Variants of a minibinder against cytochrome c-554(548)

The target was cytochrome c-554(548) from Pseudomonadota: AGDAAAGEDKIGTCVACHGTDGQGLAPIYPNLTGQSATYLESSIKAYRDGQRKGGNAALMTPMAQGLSDEDIADIAAYYSSQE

The starting design was a 94-residue minibinder: GKSIKDLLYERLRKKGKKVSKEELSEDTFLELTLSYAVNPKNKEIGAKDIRDILIEANISIDSLKEKLKSYFGEQEKEIVEESHENLVRLILSQ

Backbone model:
């Protein structure tokens, strides 16, 4: 399971599109606030690993590419904990 | 006829969302749909939007499930199955 406090330190590149609290700044940036940590983790991994090709993959995949499994779990925990 | 992309664009514009048609795709619809189905709170589109888009695009609930499974792949299969059941319930409550 991820560590939300550790995740808070890792969301720097996420905030430009998803904000600090996970509110998407446009409809193409899905709202992450309070989303299932399991779903977020799976989604970010899928982008990182190139398993999503359409939609916003061109934007998200580069943002996810440098993240380890631990980083992804921590980020997922962080946004999942937001209200 | 109108594509899922066009229908999604119309629904988002009706909600006052600032978006260009070129940013949207069927995959965008699938992503927003699953996001809603997993946790309906504060999502870009809701059950009514999804239902109306499916009707206008002539896409059945079963076909939607297959599209979600194809896009999200095997490792997200369980999430898709659970979320689709929840989505059907939410749509039918409209």
């Amino acid at each position: 399971a991820g560590d939300a406090a550790a995740g808070e330190d890792k969301i720097g590149t996420c905030v430009a599109c998803h904000g600090t609290d996970g509110q998407g700044l446009a409809p193409i940036y899905p709202n992450l606030t309070g989303q299932s940590a399991t779903y977020l983790e799976s989604s970010i991994k899928a982008y990182r690993d190139g398993q999503r090709k359409g939609g916003n993959a061109a934007l998200m995949t580069p943002m996810a590419q440098g993240l380890s499994d631990e980083d992804i779990a921590d980020i997922a925990a962080y946004y999942s904990s937001q209200e | 006829g109108k594509s899922i992309k066009d229908l999604l664009y119309e629904r988002l514009r009706k909600k006052g969302k600032k978006v260009s048609k070129e940013e949207l795709s069927e995959d965008t619809f699938l992503e927003l749909t699953l996001s809603y189905a997993v946790n309906p709170k504060n999502k870009e589109i809701g059950a009514k939007d999804i239902r109306d888009i499916l009707i206008e695009a002539n896409i059945s609930i079963d076909s939607l499930k297959e599209k979600l499974k194809s896009y999200f792949g095997e490792q997200e299969k369980e999430i898709v199955e659970e979320s689709h059941e929840n989505l059907v319930r939410l749509i039918l409550s409209q």

The site on the target comprised a loop running from about Q23 to S36, a helix bearing Y39, S42 and Y47, and a stretch from R52 to N56. The binder laid its second helix across this surface, with neighboring loops and helices covering the edges. All structures and effects described here were computed, and none was confirmed by experiment. Each variant was built on and compared with the current lead, initially the starting design.

The first variant combined E23D and E76K, both in binder loops. E23 had rested against target I28, while E76 hydrogen-bonded to target S42 and formed a salt bridge with R52. The binder bearing both was predicted to engage the target far less tightly than the current lead. It could not be placed with confidence. A lysine facing target R52 may have been repelled, although the shorter side chain at 23 could also have contributed.

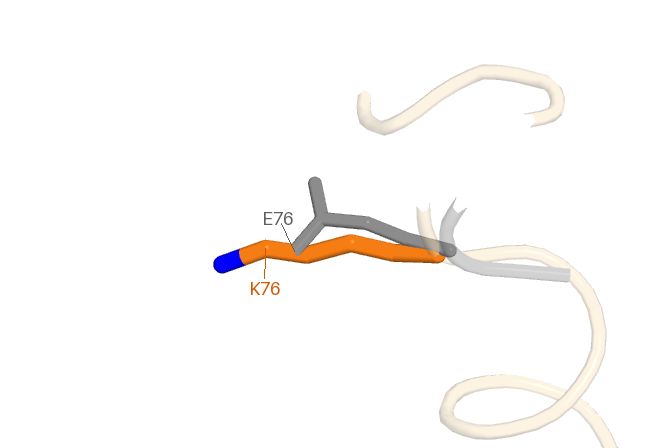
E76K, with the old binder laid onto the new pose, the old side chain gray and the new one orange; target residues, blue in the close-ups, are here too distant to draw. These views use one predicted model apiece and draw its polar contacts as dashes; the text follows the consensus of the predictions, so the two can differ.

Next came the loop mutations S25H and E44Q. S25 had only grazed target G55, and E44 hydrogen-bonded to the backbone of target N31. For predicted binding, the pair was beneficial, and it became the current lead. H25 packed against target G55, while Q44 bonded to the backbone of target Y29 and N31 and lay against P30. Binder E31 also gained a salt bridge with target R52. Either the larger ring or the amide, which both donates and accepts hydrogen bonds, could have been responsible.

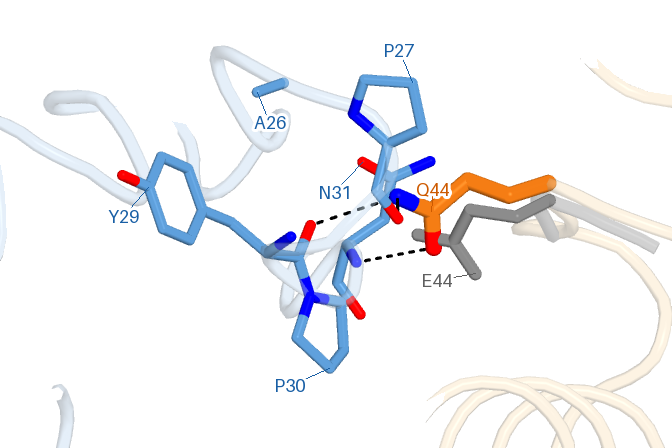
E44Q beside target Y29, P30 and N31.

K17F and H25S altered loop residues that had touched target P27 and G55, respectively. Swapping them in was expected to leave a far weaker binder. No reliable pose emerged, and the loss of the histidine could not be separated from the exchange of a flexible lysine for a rigid ring.

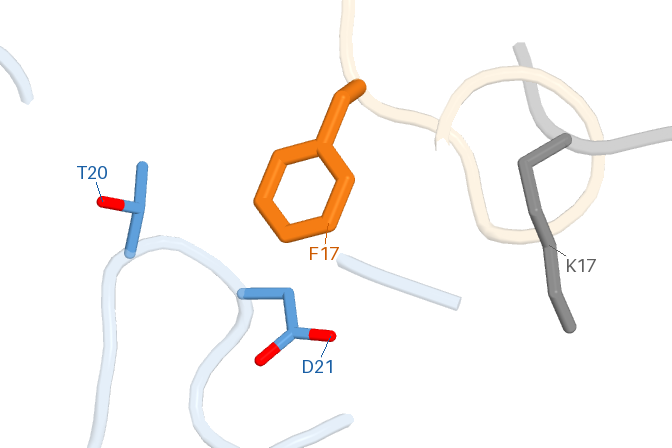
K17F near target T20 and D21, with the old binder laid onto the new pose.

E23I and E76W replaced the glutamates facing target I28 and target S42 and R52. In the calculation, the combination hurt binding. I23 kept the I28 contact, and W76 lay against target Y39, S42 and S43, but without the hydrogen bond or salt bridge. Binder I79 also lost touch with target Y39. The new packing probably could not repay those losses, though neither mutation was tested alone.

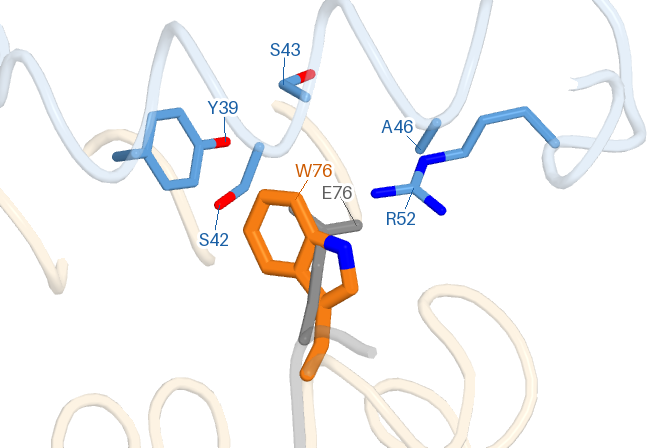
E76W among target Y39, S42, S43 and R52.

I79K changed a residue of the binder's fifth helix that sat against target Y39. This variant was modelled as engaging the target less tightly than the current lead. The lysine still touched Y39 and even hydrogen-bonded to target S42, so the likely cost was stripping water from a charge beside an aromatic ring.

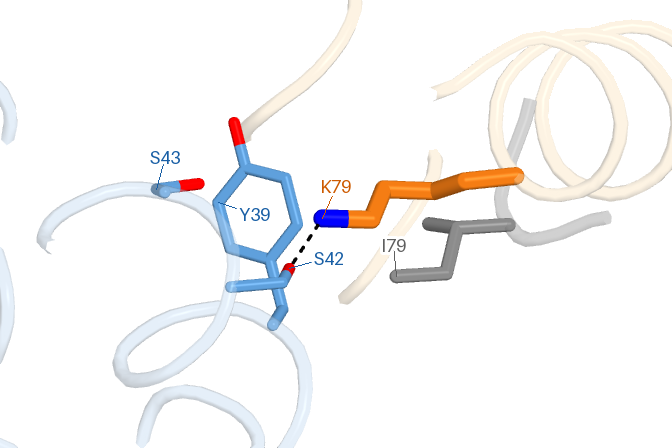
I79K beside target Y39, S42 and S43.

I79F put a ring at that same contact with target Y39. For computed binding, it was inconsequential, and I79 stayed. F79 reached target T38 as well as Y39, suggesting that the position accepted a larger hydrophobic group without profiting from it.

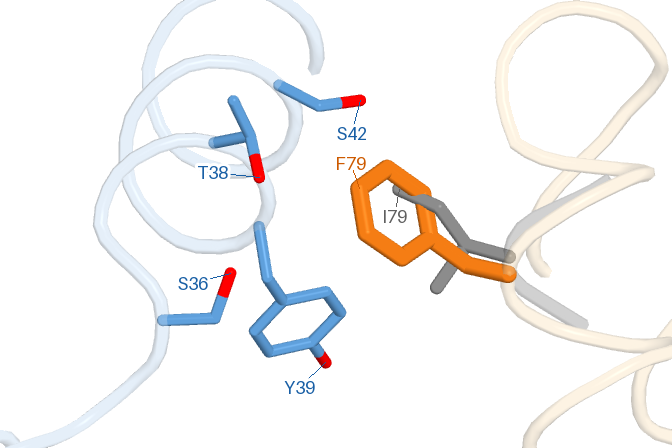
I79F with target T38, Y39 and S42.

D27Q, in the second helix, replaced an aspartate that touched target G54 and hydrogen-bonded to the backbone of G55 and N56. The swap was predicted to leave an about equally good binder and was not kept. Q27 lay along target G54 and G55 without those bonds, so packing apparently served as well there.

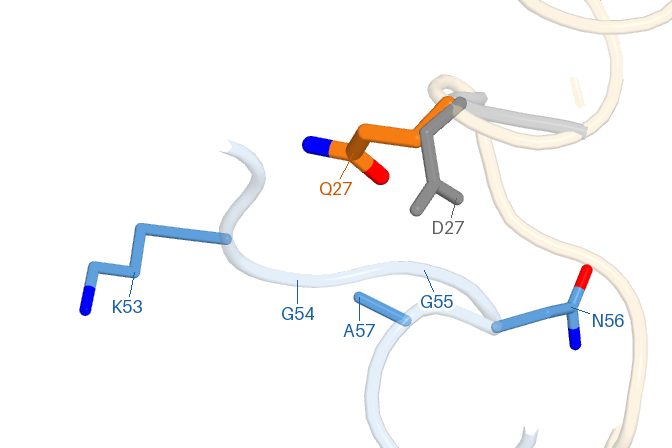
D27Q alongside target G54, G55 and N56.

E31V and L32V fell in the middle of that helix. E31 had bonded to target Y47 and paired with R52, and L32 had covered target P30. Together they hurt predicted binding badly, and no trustworthy complex was obtained. Valine cannot make the glutamate's polar contacts, and adjacent beta-branched residues may also have destabilized the helix.

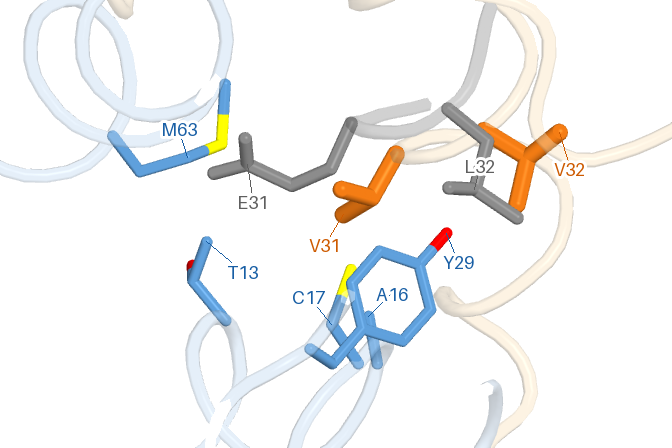
E31V and L32V near target A16, C17, Y29 and M63, with the old binder laid onto the new pose.

Q44E was paired with K65R. Q44 had held the target backbone at Y29 and N31, whereas K65, in the fourth helix, had no consistent partner. The variant was expected to engage the target about as tightly as the current lead, which was retained. E44 kept the N31 bond and P30 contact, and R65 found no steady partner either. Unless the arginine compensated, the Y29 bond mattered little, hinting that H25 had contributed to the earlier gain.

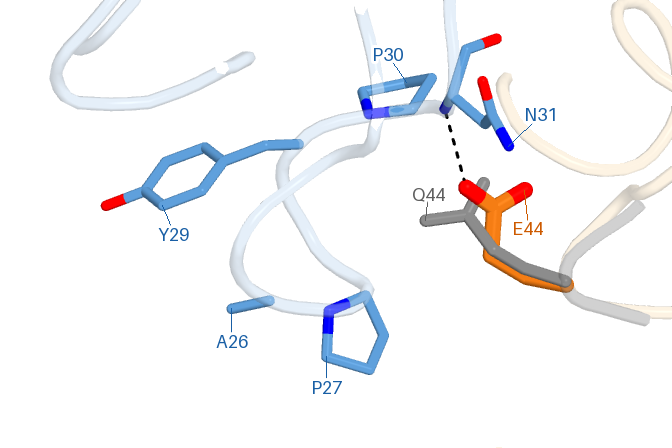
Q44E beside target Y29, P30 and N31.

Q44M exchanged the same backbone-binding amide for a thioether. For modelled binding, this was harmful. M44 settled against target P27, and binder E31 lost its salt bridge with target R52 while picking up N56. Position 44 seemed to need a group able to hydrogen-bond to the target loop.

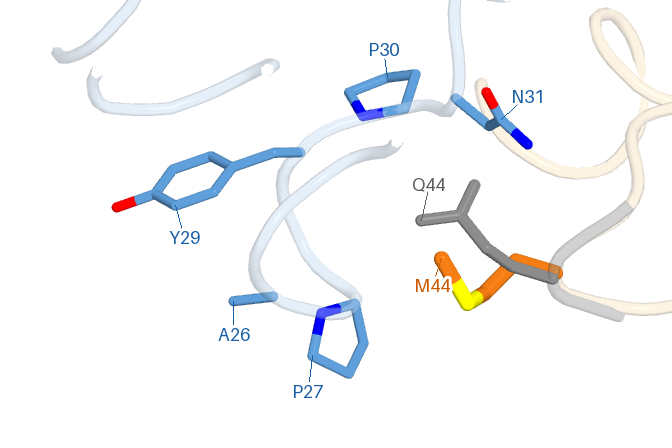
Q44M with target P27, Y29 and N31.

E76D shortened the acid facing target S42 and R52. It was predicted to leave a comparably good binder, and E76 was retained. The aspartate preserved both the hydrogen bond and the salt bridge, so the carboxylate probably mattered more than its reach.

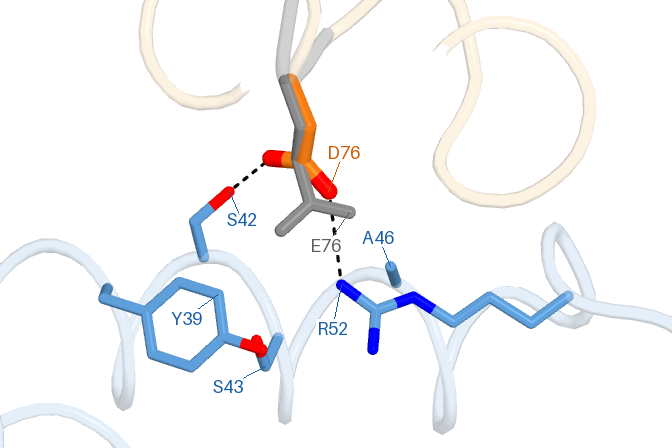
E76D with target S42 and R52.

V38Y and Q44F introduced aromatic rings where V38, in the second helix, had touched target Q35 and Y39, and Q44 had bonded to the target loop. The pair hurt computed binding. Y38 met target S36 and Y39, while F44 shifted to P27. The links from binder E31 to target R52 and from binder E76 to target S42 lost their salt bridge and hydrogen bond, respectively. The resemblance to Q44M made F44 the likelier cause, but the tyrosine's effect remained unknown.

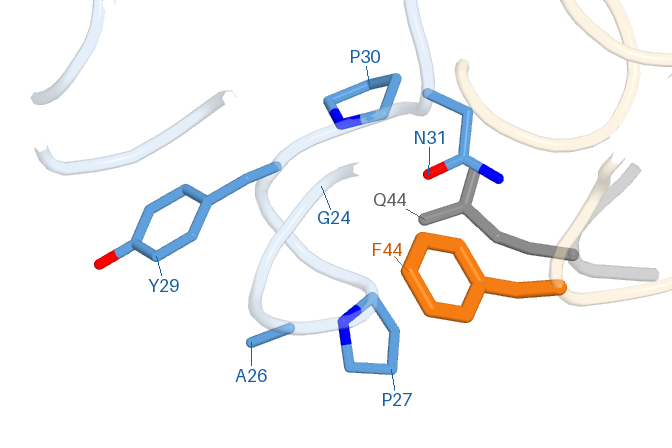
Q44F near target P27, P30 and N31.

V38W alone enlarged the side chain at target Q35 and Y39. The binder bearing it was predicted to engage the target more tightly, and it became the current lead. W38 rested on target Y39, while binder N39 moved its backbone hydrogen bond from target G34 to T33 and packed against Q35. The broad indole plausibly covered the tyrosine better than valine had, though the adjustment next door may also have helped.

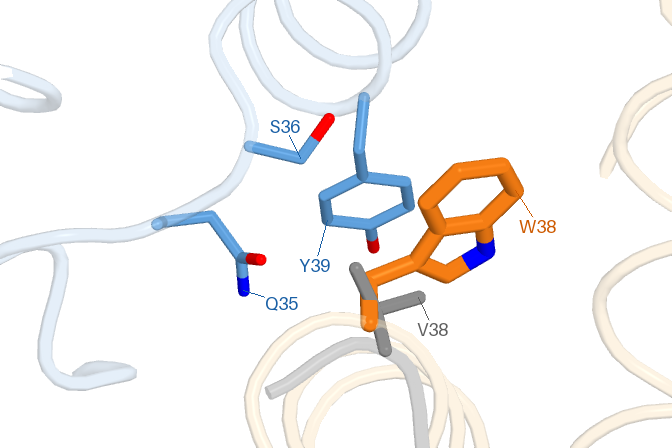
V38W with target Q35, S36 and Y39.

N42D altered a binder loop residue that by then hydrogen-bonded to target N31 and the backbone of T33. For predicted binding, the mutation was harmful. D42 kept only the bond to N31. Aspartate lacks the amide's donor group, which may explain the missing backbone bond, and its charge is costlier to bury.

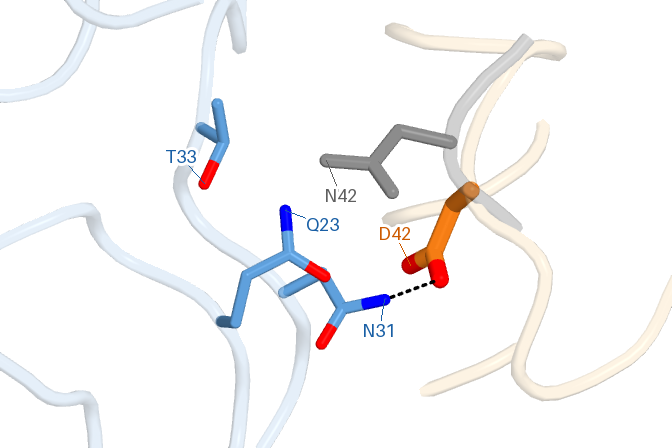
N42D among target Q23, N31 and T33.

Q44M was then tried with W38 present, where Q44 bonded to the backbone of target P27, Y29 and N31. The swap was expected to leave a weaker binder. Methionine again only leaned on P27, while binder L32 left target P30 and binder N42 lost its bond to target N31. The glutamine may therefore have helped position its neighbors too.

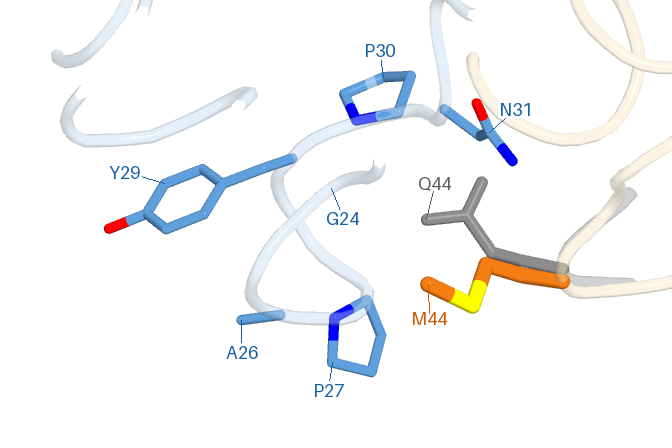
Q44M beside target A26, P27, Y29 and N31.

F72T, in the fourth helix, removed a ring that had lain against target R52. It helped predicted binding greatly and was carried forward in the current lead. T72 only brushed target Q51 and R52, but binder W38 now reached target T38, binder Q75 bonded to target D49, and binder E76 packed against target S42. The threonine's own contacts did not explain so large a gain; perhaps removing bulk let the surrounding surfaces settle together.

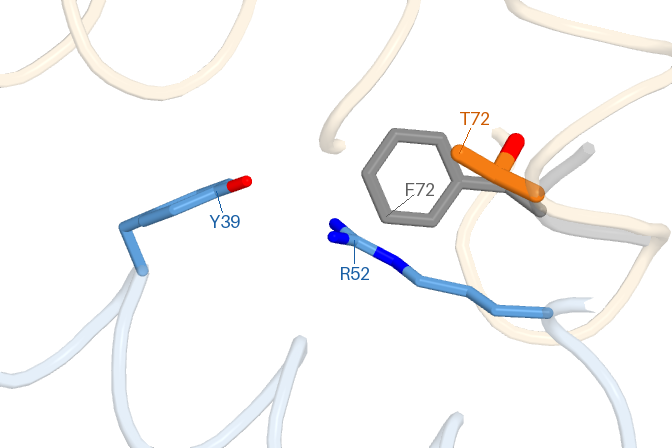
F72T with target Y39 and R52.

N42Q lengthened the amide bonded to target N31 and T33. This variant was modelled as engaging the target about as tightly as the current lead, so N42 stayed. Q42 bonded to target Q23, made a backbone hydrogen bond with N31 and touched T33. A neutral amide of either length apparently found suitable partners.

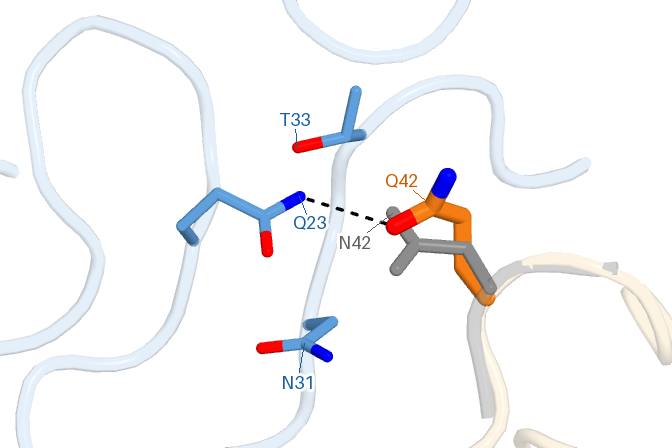
N42Q among target Q23, N31 and T33.

W38V and Q44V replaced the indole spanning target S36, T38 and Y39 and the amide bound to target Y29 and N31. For computed binding, the combination was very harmful. V38 returned to target Q35 and Y39, V44 touched P27, and binder N42 lost its bond to target N31. Both mutations probably contributed, given the earlier single changes at these positions.

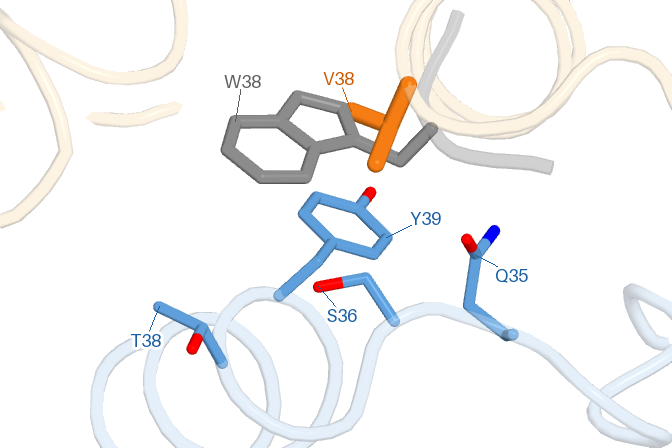
W38V with target Q35, S36, T38 and Y39.

K17V and N39L changed two binder loop residues. K17 had rested on target P27, and N39 had bonded to the backbone of target T33 while touching Q35. Swapping them in was predicted to leave a far weaker binder, with no dependable pose to inspect. Leucine's side chain could not have kept that hydrogen bond, but losing the lysine might have mattered as much.

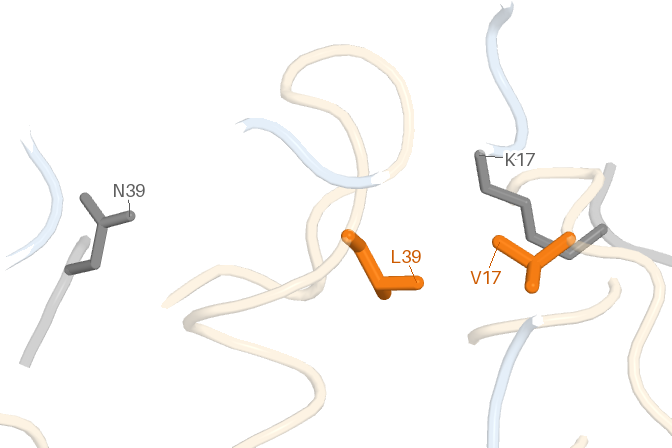
N39L and K17V, with the old binder laid onto the new pose and no target residue near enough to draw.

The best design overall carried S25H, V38W, E44Q and F72T. It was predicted to bind far better than the start, with a confidently modelled interface, and its sequence was: GKSIKDLLYERLRKKGKKVSKEELHEDTFLELTLSYAWNPKNKQIGAKDIRDILIEANISIDSLKEKLKSYTGEQEKEIVEESHENLVRLILSQ

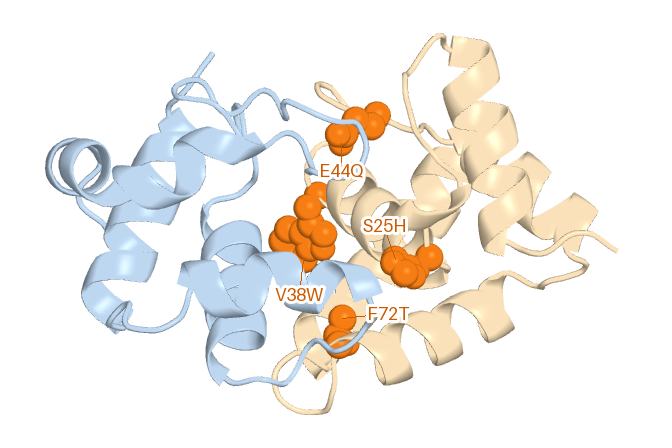
The final complex, with the target pale blue, the binder pale orange and the side chains that differ from the start as orange spheres.

Taken together, the predictions favored hydrophobic cover for target Y39, supplied by binder L34, a tryptophan at 38 and isoleucine or phenylalanine at 79. Along the target loop from Y29 to Q35 they favored hydrogen-bonding side chains: a neutral amide at binder position 42 and glutamine, or apparently glutamate, at 44, alongside binder S35 and N39. Around target R52, the preferred arrangement had acids at binder positions 31 and 76, of either length at 76, and a small threonine in place of phenylalanine at 72.

The predictions argued against nonpolar residues at binder position 44, aspartate at 42 and lysine at 79. Variants that gave up binder K17, E23, H25, E31, L32, N39 or the acid at 76 also fared worse, but always with a second mutation present, so those residues seemed prudent to keep even though their individual importance remained unresolved.